# Editing a nanobody against a limonene-1,2-epoxide hydrolase domain

The target is a limonene-1,2-epoxide hydrolase domain-containing protein from Novosphingobium sp. PC22D.

Target sequence: MKPPDERVALVEAFCEAWSGPDWERIEALLAAEILYLNGPLPPLRGHAAVMNYLQSAGPFDAVRWDILHIARRGDTVLTERVDRMWMDGRTVALPIMGAFRLENGLIAEWRDYFDLASYRAQQTAVD

Starting nanobody, numbered sequentially: QVQLVESGGGLVQPGGSLRLSCAASGINFEFSIVGWYRQAPGKQRELVARSHPDGNTIYADSVKGRFTISRDNDKSTVYLQMNSLKPEDTAVYYCNIYYIDASRPELIKSWGQGTQVTVSS

All structures and binding outcomes here are computed predictions, not measurements.

## The three binder loops

Is the candidate with binder edits Phe31Ile and Pro105Asn worth synthesizing for tighter binding?

Prediction: No, it probably binds far worse, and the starting design remains the running best. Phe31 in CDR1 packs against target Asn104, and Pro105 in CDR3 against target Glu12. The candidate has no reliable pose, and either edit could be responsible.

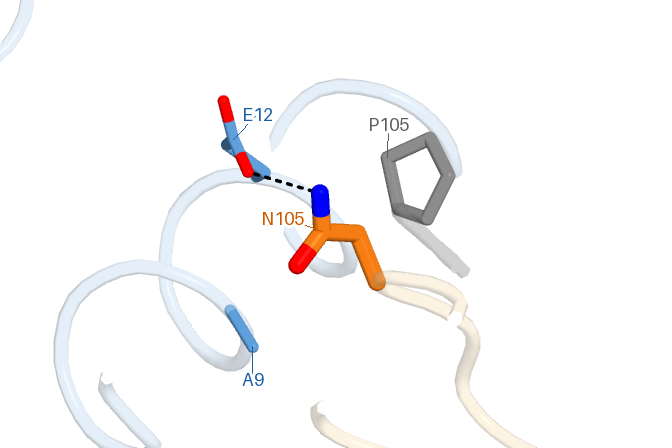
Pro105Asn near target Ala9 and Glu12, with the old side chain gray, the new one orange and target residues blue. The close-ups each come from a single predicted structure, whose polar contacts are dashed; some don't hold up in repeat predictions, and the text doesn't count them.

Does Leu107Phe weaken binding?

Prediction: Yes, severely. Binder Leu107 hydrogen-bonds through its backbone to target Arg25 and rests against Arg25 and Leu29. No convincing complex emerges with phenylalanine, whose ring may be too bulky here.

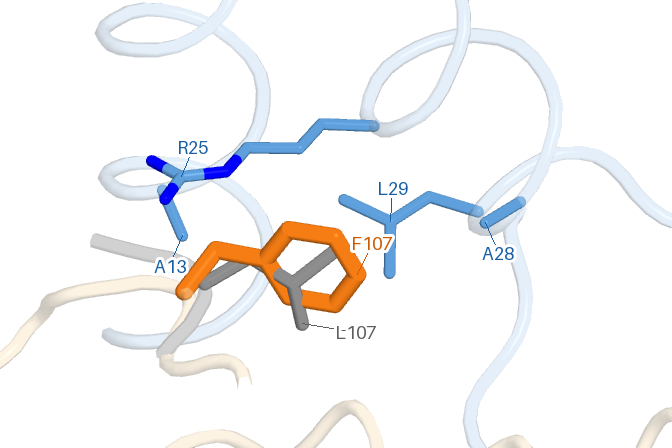
Leu107Phe beside target Arg25, Ala28 and Leu29.

Would you keep Pro53Leu or drop it?

Prediction: Drop it; modelled binding suffers badly. Pro53 in CDR2 lies against target Leu106. Leucine is also hydrophobic, yet its pose is uncertain, suggesting that proline's compact shape or backbone restraint matters.

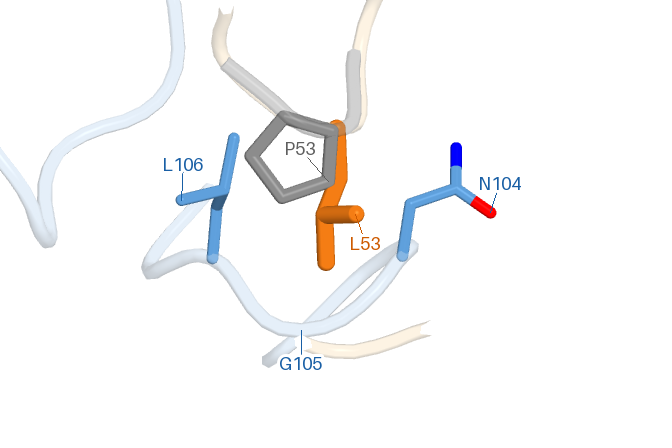
Pro53Leu near target Asn104, Gly105 and Leu106.

If the binder carried Ile100Met, would binding get stronger?

Prediction: No, it would weaken sharply. Binder Ile100 sits on target Ala9 and Leu10. The longer, more flexible methionine gives no dependable pose, perhaps because this helix surface suits a short, branched side chain.

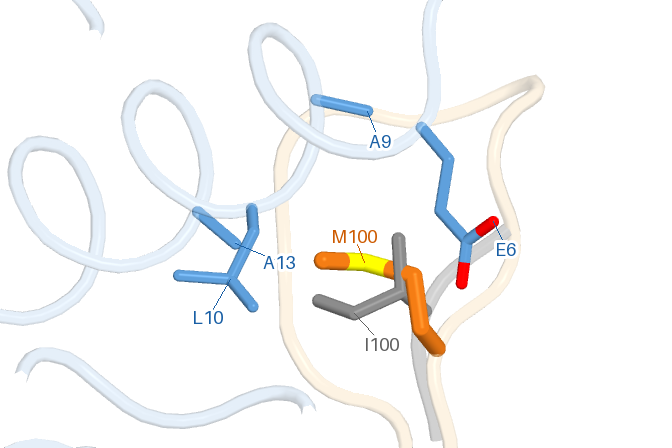
Ile100Met beside target Glu6, Ala9, Leu10 and Ala13.

How does Leu107Ile change affinity?

Prediction: It probably lowers it greatly. The model can no longer place the binder with confidence. Isoleucine matches leucine in size but branches nearer the backbone, so the fit against target Arg25 and Leu29 seems to depend on shape.

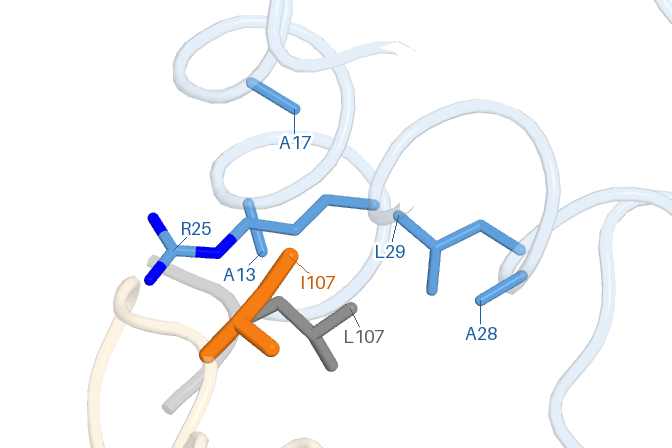
Leu107Ile near target Arg25, Ala28 and Leu29.

Is the candidate with Phe31Leu and His52Lys worth making?

Prediction: Yes, it likely binds better, and it becomes the running best. Binder His52 simply rests on target Ala28. Lys52 retains that contact, reaches target Leu106, forms a salt bridge with Glu27, and hydrogen-bonds to His47 and the backbone of Glu27, Ala28 and Leu30. Backbone carbonyls near a helix end are natural partners for lysine's positive tip.

Binder Leu31 only grazes target Asn104 and Gly105, while binder Ile33 gains packing on target Ala28 and Leu106. The contacts point toward the lysine, but neither edit is tested alone.

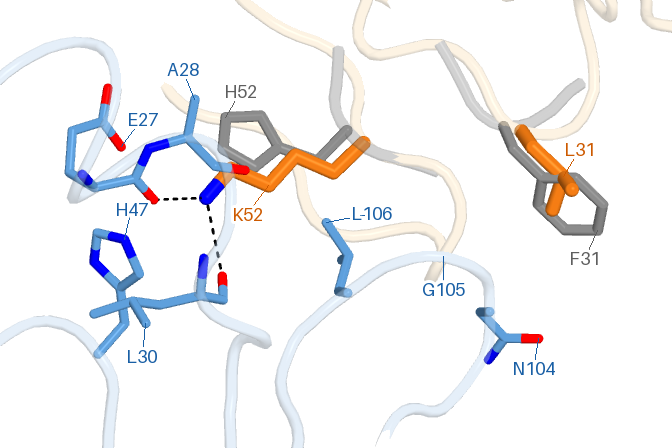
His52Lys and Phe31Leu with target Glu27, Ala28, Leu30, His47 and Asn104.

## CDR2 and CDR3

Do Asp54Thr and Pro105His together weaken binding?

Prediction: Yes, by a wide margin. Binder Asp54 hydrogen-bonds to the backbone of target Ala32 and packs on Leu106, whereas binder Pro105 now just skims target Glu12, Ala13 and Glu16. The candidate lacks a trustworthy pose, and the two effects cannot be separated.

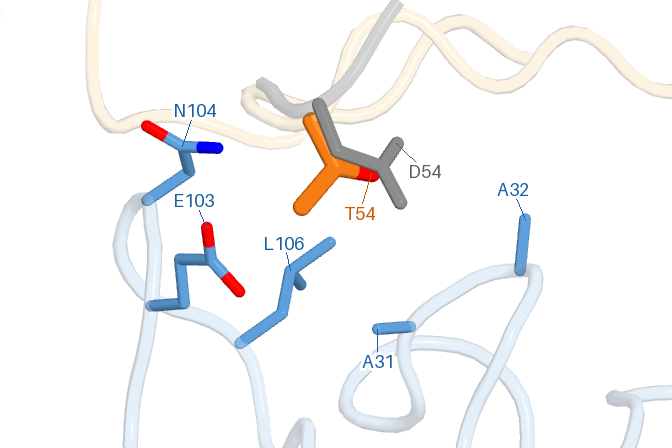
Asp54Thr laid onto the earlier design's pose, near target Ala32, Asn104 and Leu106.

Would you keep Asp54Leu or drop it?

Prediction: Drop it; computed binding falls steeply, with no settled pose. Leucine's side chain cannot accept a hydrogen bond from target Ala32. Losing that bond, or aspartate's influence on the CDR2 turn, may explain the result.

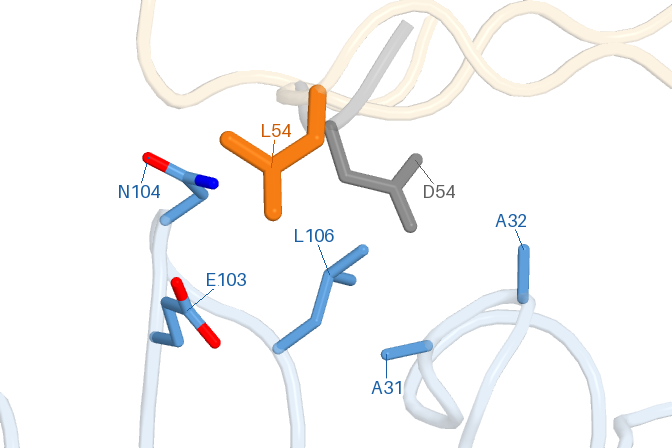
Asp54Leu laid onto the earlier design's pose, near target Ala32, Asn104 and Leu106.

With Pro105Gly, would the binder hold the target more tightly?

Prediction: Yes, and this candidate becomes the running best. In place of proline's glancing contacts, Gly105 makes a backbone-to-backbone hydrogen bond with target Ala13. Glycine's flexibility and lack of a side chain plausibly let the loop approach the helix. The gain comes even though binder Ile33 loses its packing on target Leu106.

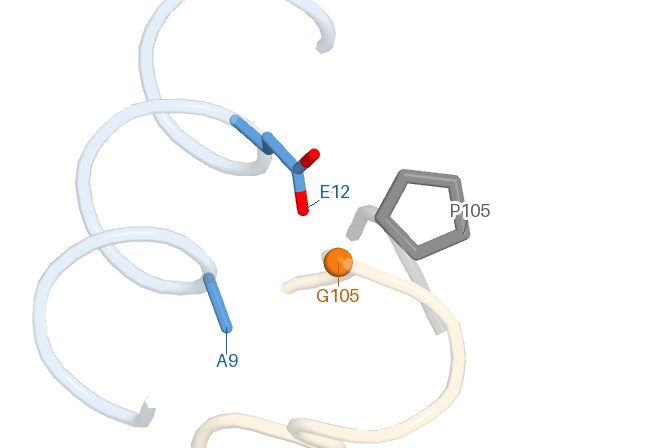
Pro105Gly near target Ala9 and Glu12.

How does Leu107Phe change affinity in this running best?

Prediction: It probably lowers it drastically again. Leucine still holds target Arg25 and Leu29, and phenylalanine again leaves the pose unresolved. The nearby glycine does not appear to make room for a ring.

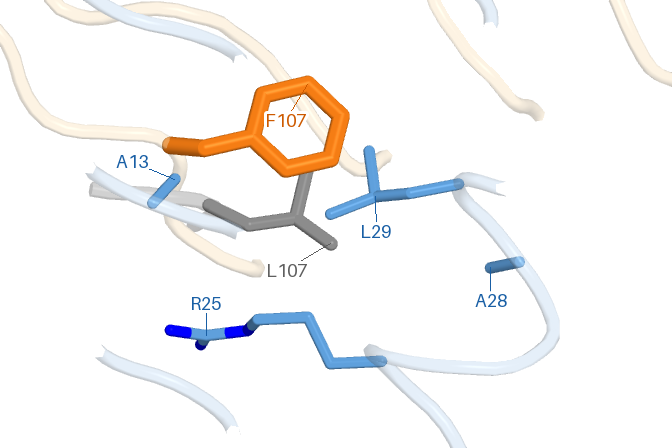
Leu107Phe among target Ala13, Arg25, Ala28 and Leu29.

Is Lys52Arg worth synthesizing?

Prediction: No, it probably binds much worse. Arginine preserves the charge but yields no credible complex. Its broad, flat tip may not fit where lysine's small one meets the backbone of target Glu27, Ala28 and Leu30.

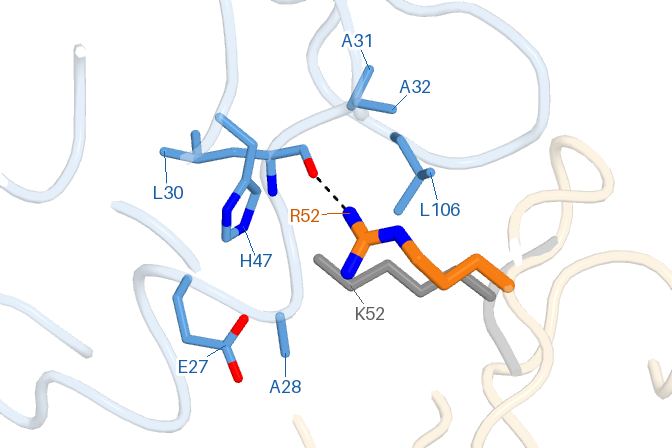
Lys52Arg near target Glu27, Ala28, Leu30 and His47.

## Around the target's Glu24

Do Ile33Val and Tyr98Arg weaken binding?

Prediction: Yes, greatly. Binder Ile33 packs on target Ala28, while binder Tyr98 hydrogen-bonds to target Glu24 and lies against Glu24 and Arg25. Arginine could attract Glu24 but repel Arg25, and valine has less reach. Without a reliable pose, the cause remains open.

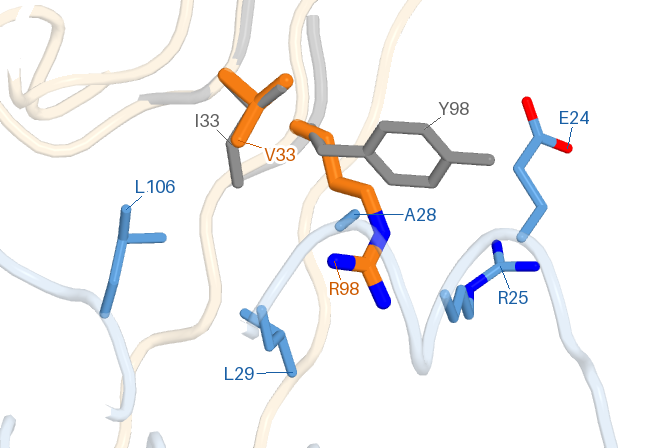
Tyr98Arg and Ile33Val laid onto the earlier design's pose, near target Glu24, Arg25 and Ala28.

Would you keep Lys109Leu or drop it?

Prediction: Drop it; modelled binding suffers. Binder Lys109 forms a salt bridge with target Glu24, whereas leucine merely brushes Arg25. The lost charge pair is the likely cost.

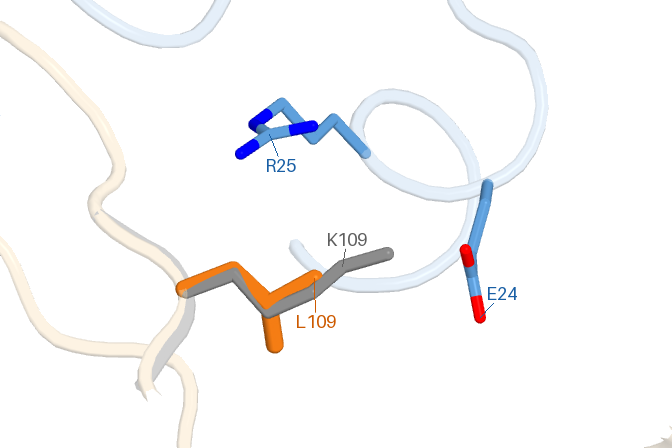
Lys109Leu beside target Glu24 and Arg25.

If the binder carried Tyr98Arg and Gly105Pro, would binding get stronger?

Prediction: No, it would be far weaker, with no clear pose. The pair replaces both the tyrosine bonded to target Glu24 and the glycine bonded to target Ala13. Earlier designs dock with Pro105, which casts suspicion on Arg98 without isolating it.

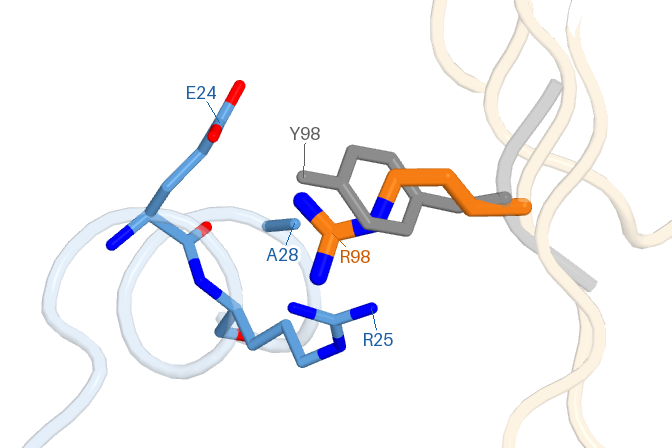
Tyr98Arg laid onto the earlier design's pose, near target Glu24, Arg25 and Ala28.

How do Tyr98Asn and Ser103Asp change affinity?

Prediction: They probably lower it sharply, and the binder's placement becomes uncertain. Asparagine offers less surface than tyrosine to target Glu24 and Arg25. Binder Ser103 hardly reaches target Pro4, but aspartate would add negative charge near an acidic stretch of the target. Either could matter.

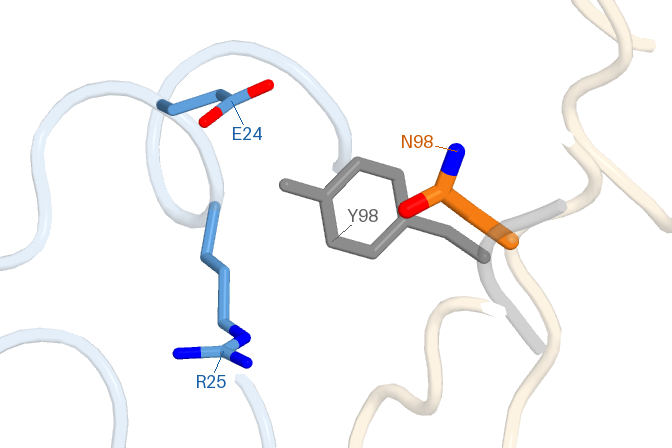
Tyr98Asn beside target Glu24 and Arg25.

Is the candidate with Tyr98Leu and Ala102Val worth synthesizing?

Prediction: Yes, it likely binds better, and both edits enter the running best. Leu98 gives up tyrosine's contacts with target Glu24 and Arg25 and only lightly touches Ala28, so that hydrogen bond appears dispensable here. Binder Ala102 packs on target Pro4 alone, while the larger Val102 covers Pro4, Glu6 and Ala9. This wider packing may drive the gain, although the edits are not tested separately.

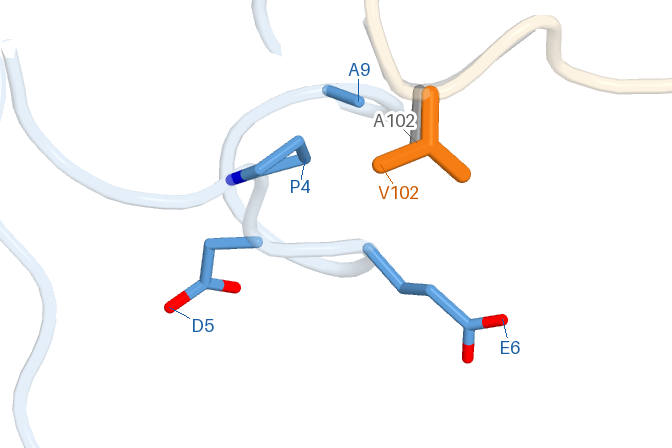
Ala102Val beside target Pro4, Asp5, Glu6 and Ala9.

## The tip of CDR3

Do Ser103Gly and Glu106Ala weaken binding?

Prediction: No, binding looks about the same, and the running best stands. Binder position 103 has no persistent target contact with either residue, and binder position 106 only grazes target Ala13 before and after. Both side chains seem peripheral.

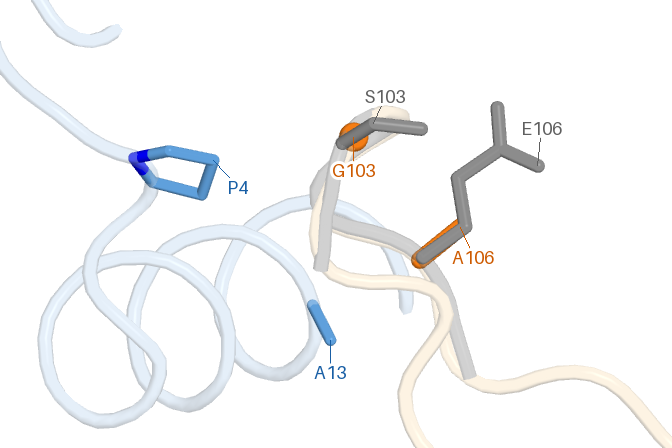
Glu106Ala and Ser103Gly near target Pro4 and Ala13.

Would you keep Ile100Val or drop it?

Prediction: Either way; computed binding hardly shifts, and Ile100 stays. Isoleucine now packs on target Ala9, and valine on Ala9 and Leu10. Unlike methionine, both branch next to the backbone, which may be what suits this surface.

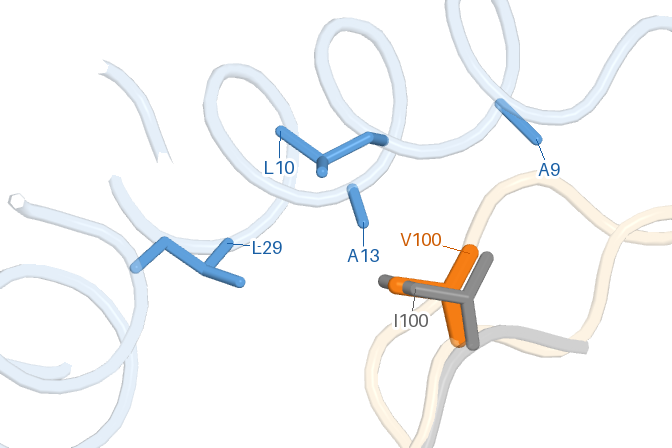
Ile100Val near target Ala9, Leu10, Ala13 and Leu29.

## What this target wants from a binder

The best design overall carries Phe31Leu, His52Lys, Tyr98Leu, Ala102Val and Pro105Gly. It has a confidently modelled interface and is predicted to bind far better than the starting nanobody.

Final sequence: QVQLVESGGGLVQPGGSLRLSCAASGINFELSIVGWYRQAPGKQRELVARSKPDGNTIYADSVKGRFTISRDNDKSTVYLQMNSLKPEDTAVYYCNILYIDVSRGELIKSWGQGTQVTVSS

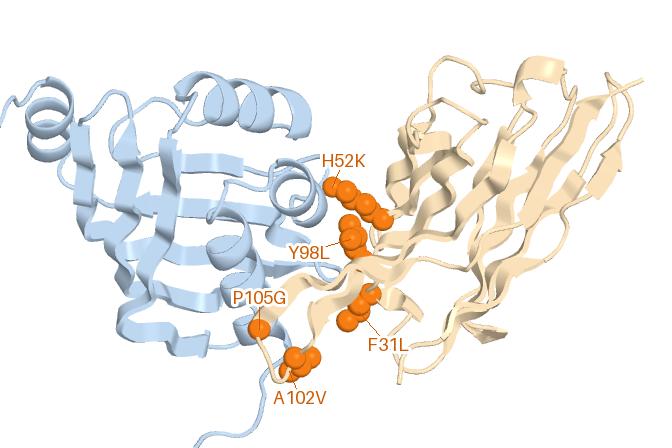
The final complex, with the target pale blue, the binder pale orange and side chains that differ from the start as orange spheres.

The predictions favor polar partners for the target's acidic helix. Binder Lys52 pairs with target Glu27 and nearby backbone carbonyls, and binder Arg50 also bridges to Glu27. Target Glu24 takes a salt bridge from binder Lys109 and a hydrogen bond from binder Tyr37.

Elsewhere they favor closely fitted aliphatic side chains: binder Leu107 on target Arg25 and Leu29, isoleucine or valine at binder position 100 on target Ala9, and binder Val102 on target Pro4, Glu6 and Ala9. Glycine at binder position 105 suits a backbone bond to target Ala13. Binder Ile33 covers target Ala28, and binder Pro53 and Asp54 meet target Leu106, although Asp54's bond to Ala32 is absent from the final model.

The single edits predicted to hurt are arginine at binder position 52, leucine at 53, 54 or 109, methionine at 100, and phenylalanine or isoleucine at 107. Arginine and asparagine at 98 are also suspect, though they appear only alongside other edits. Against this target, matching charge or hydrophobicity appears insufficient unless the side chain's shape also fits.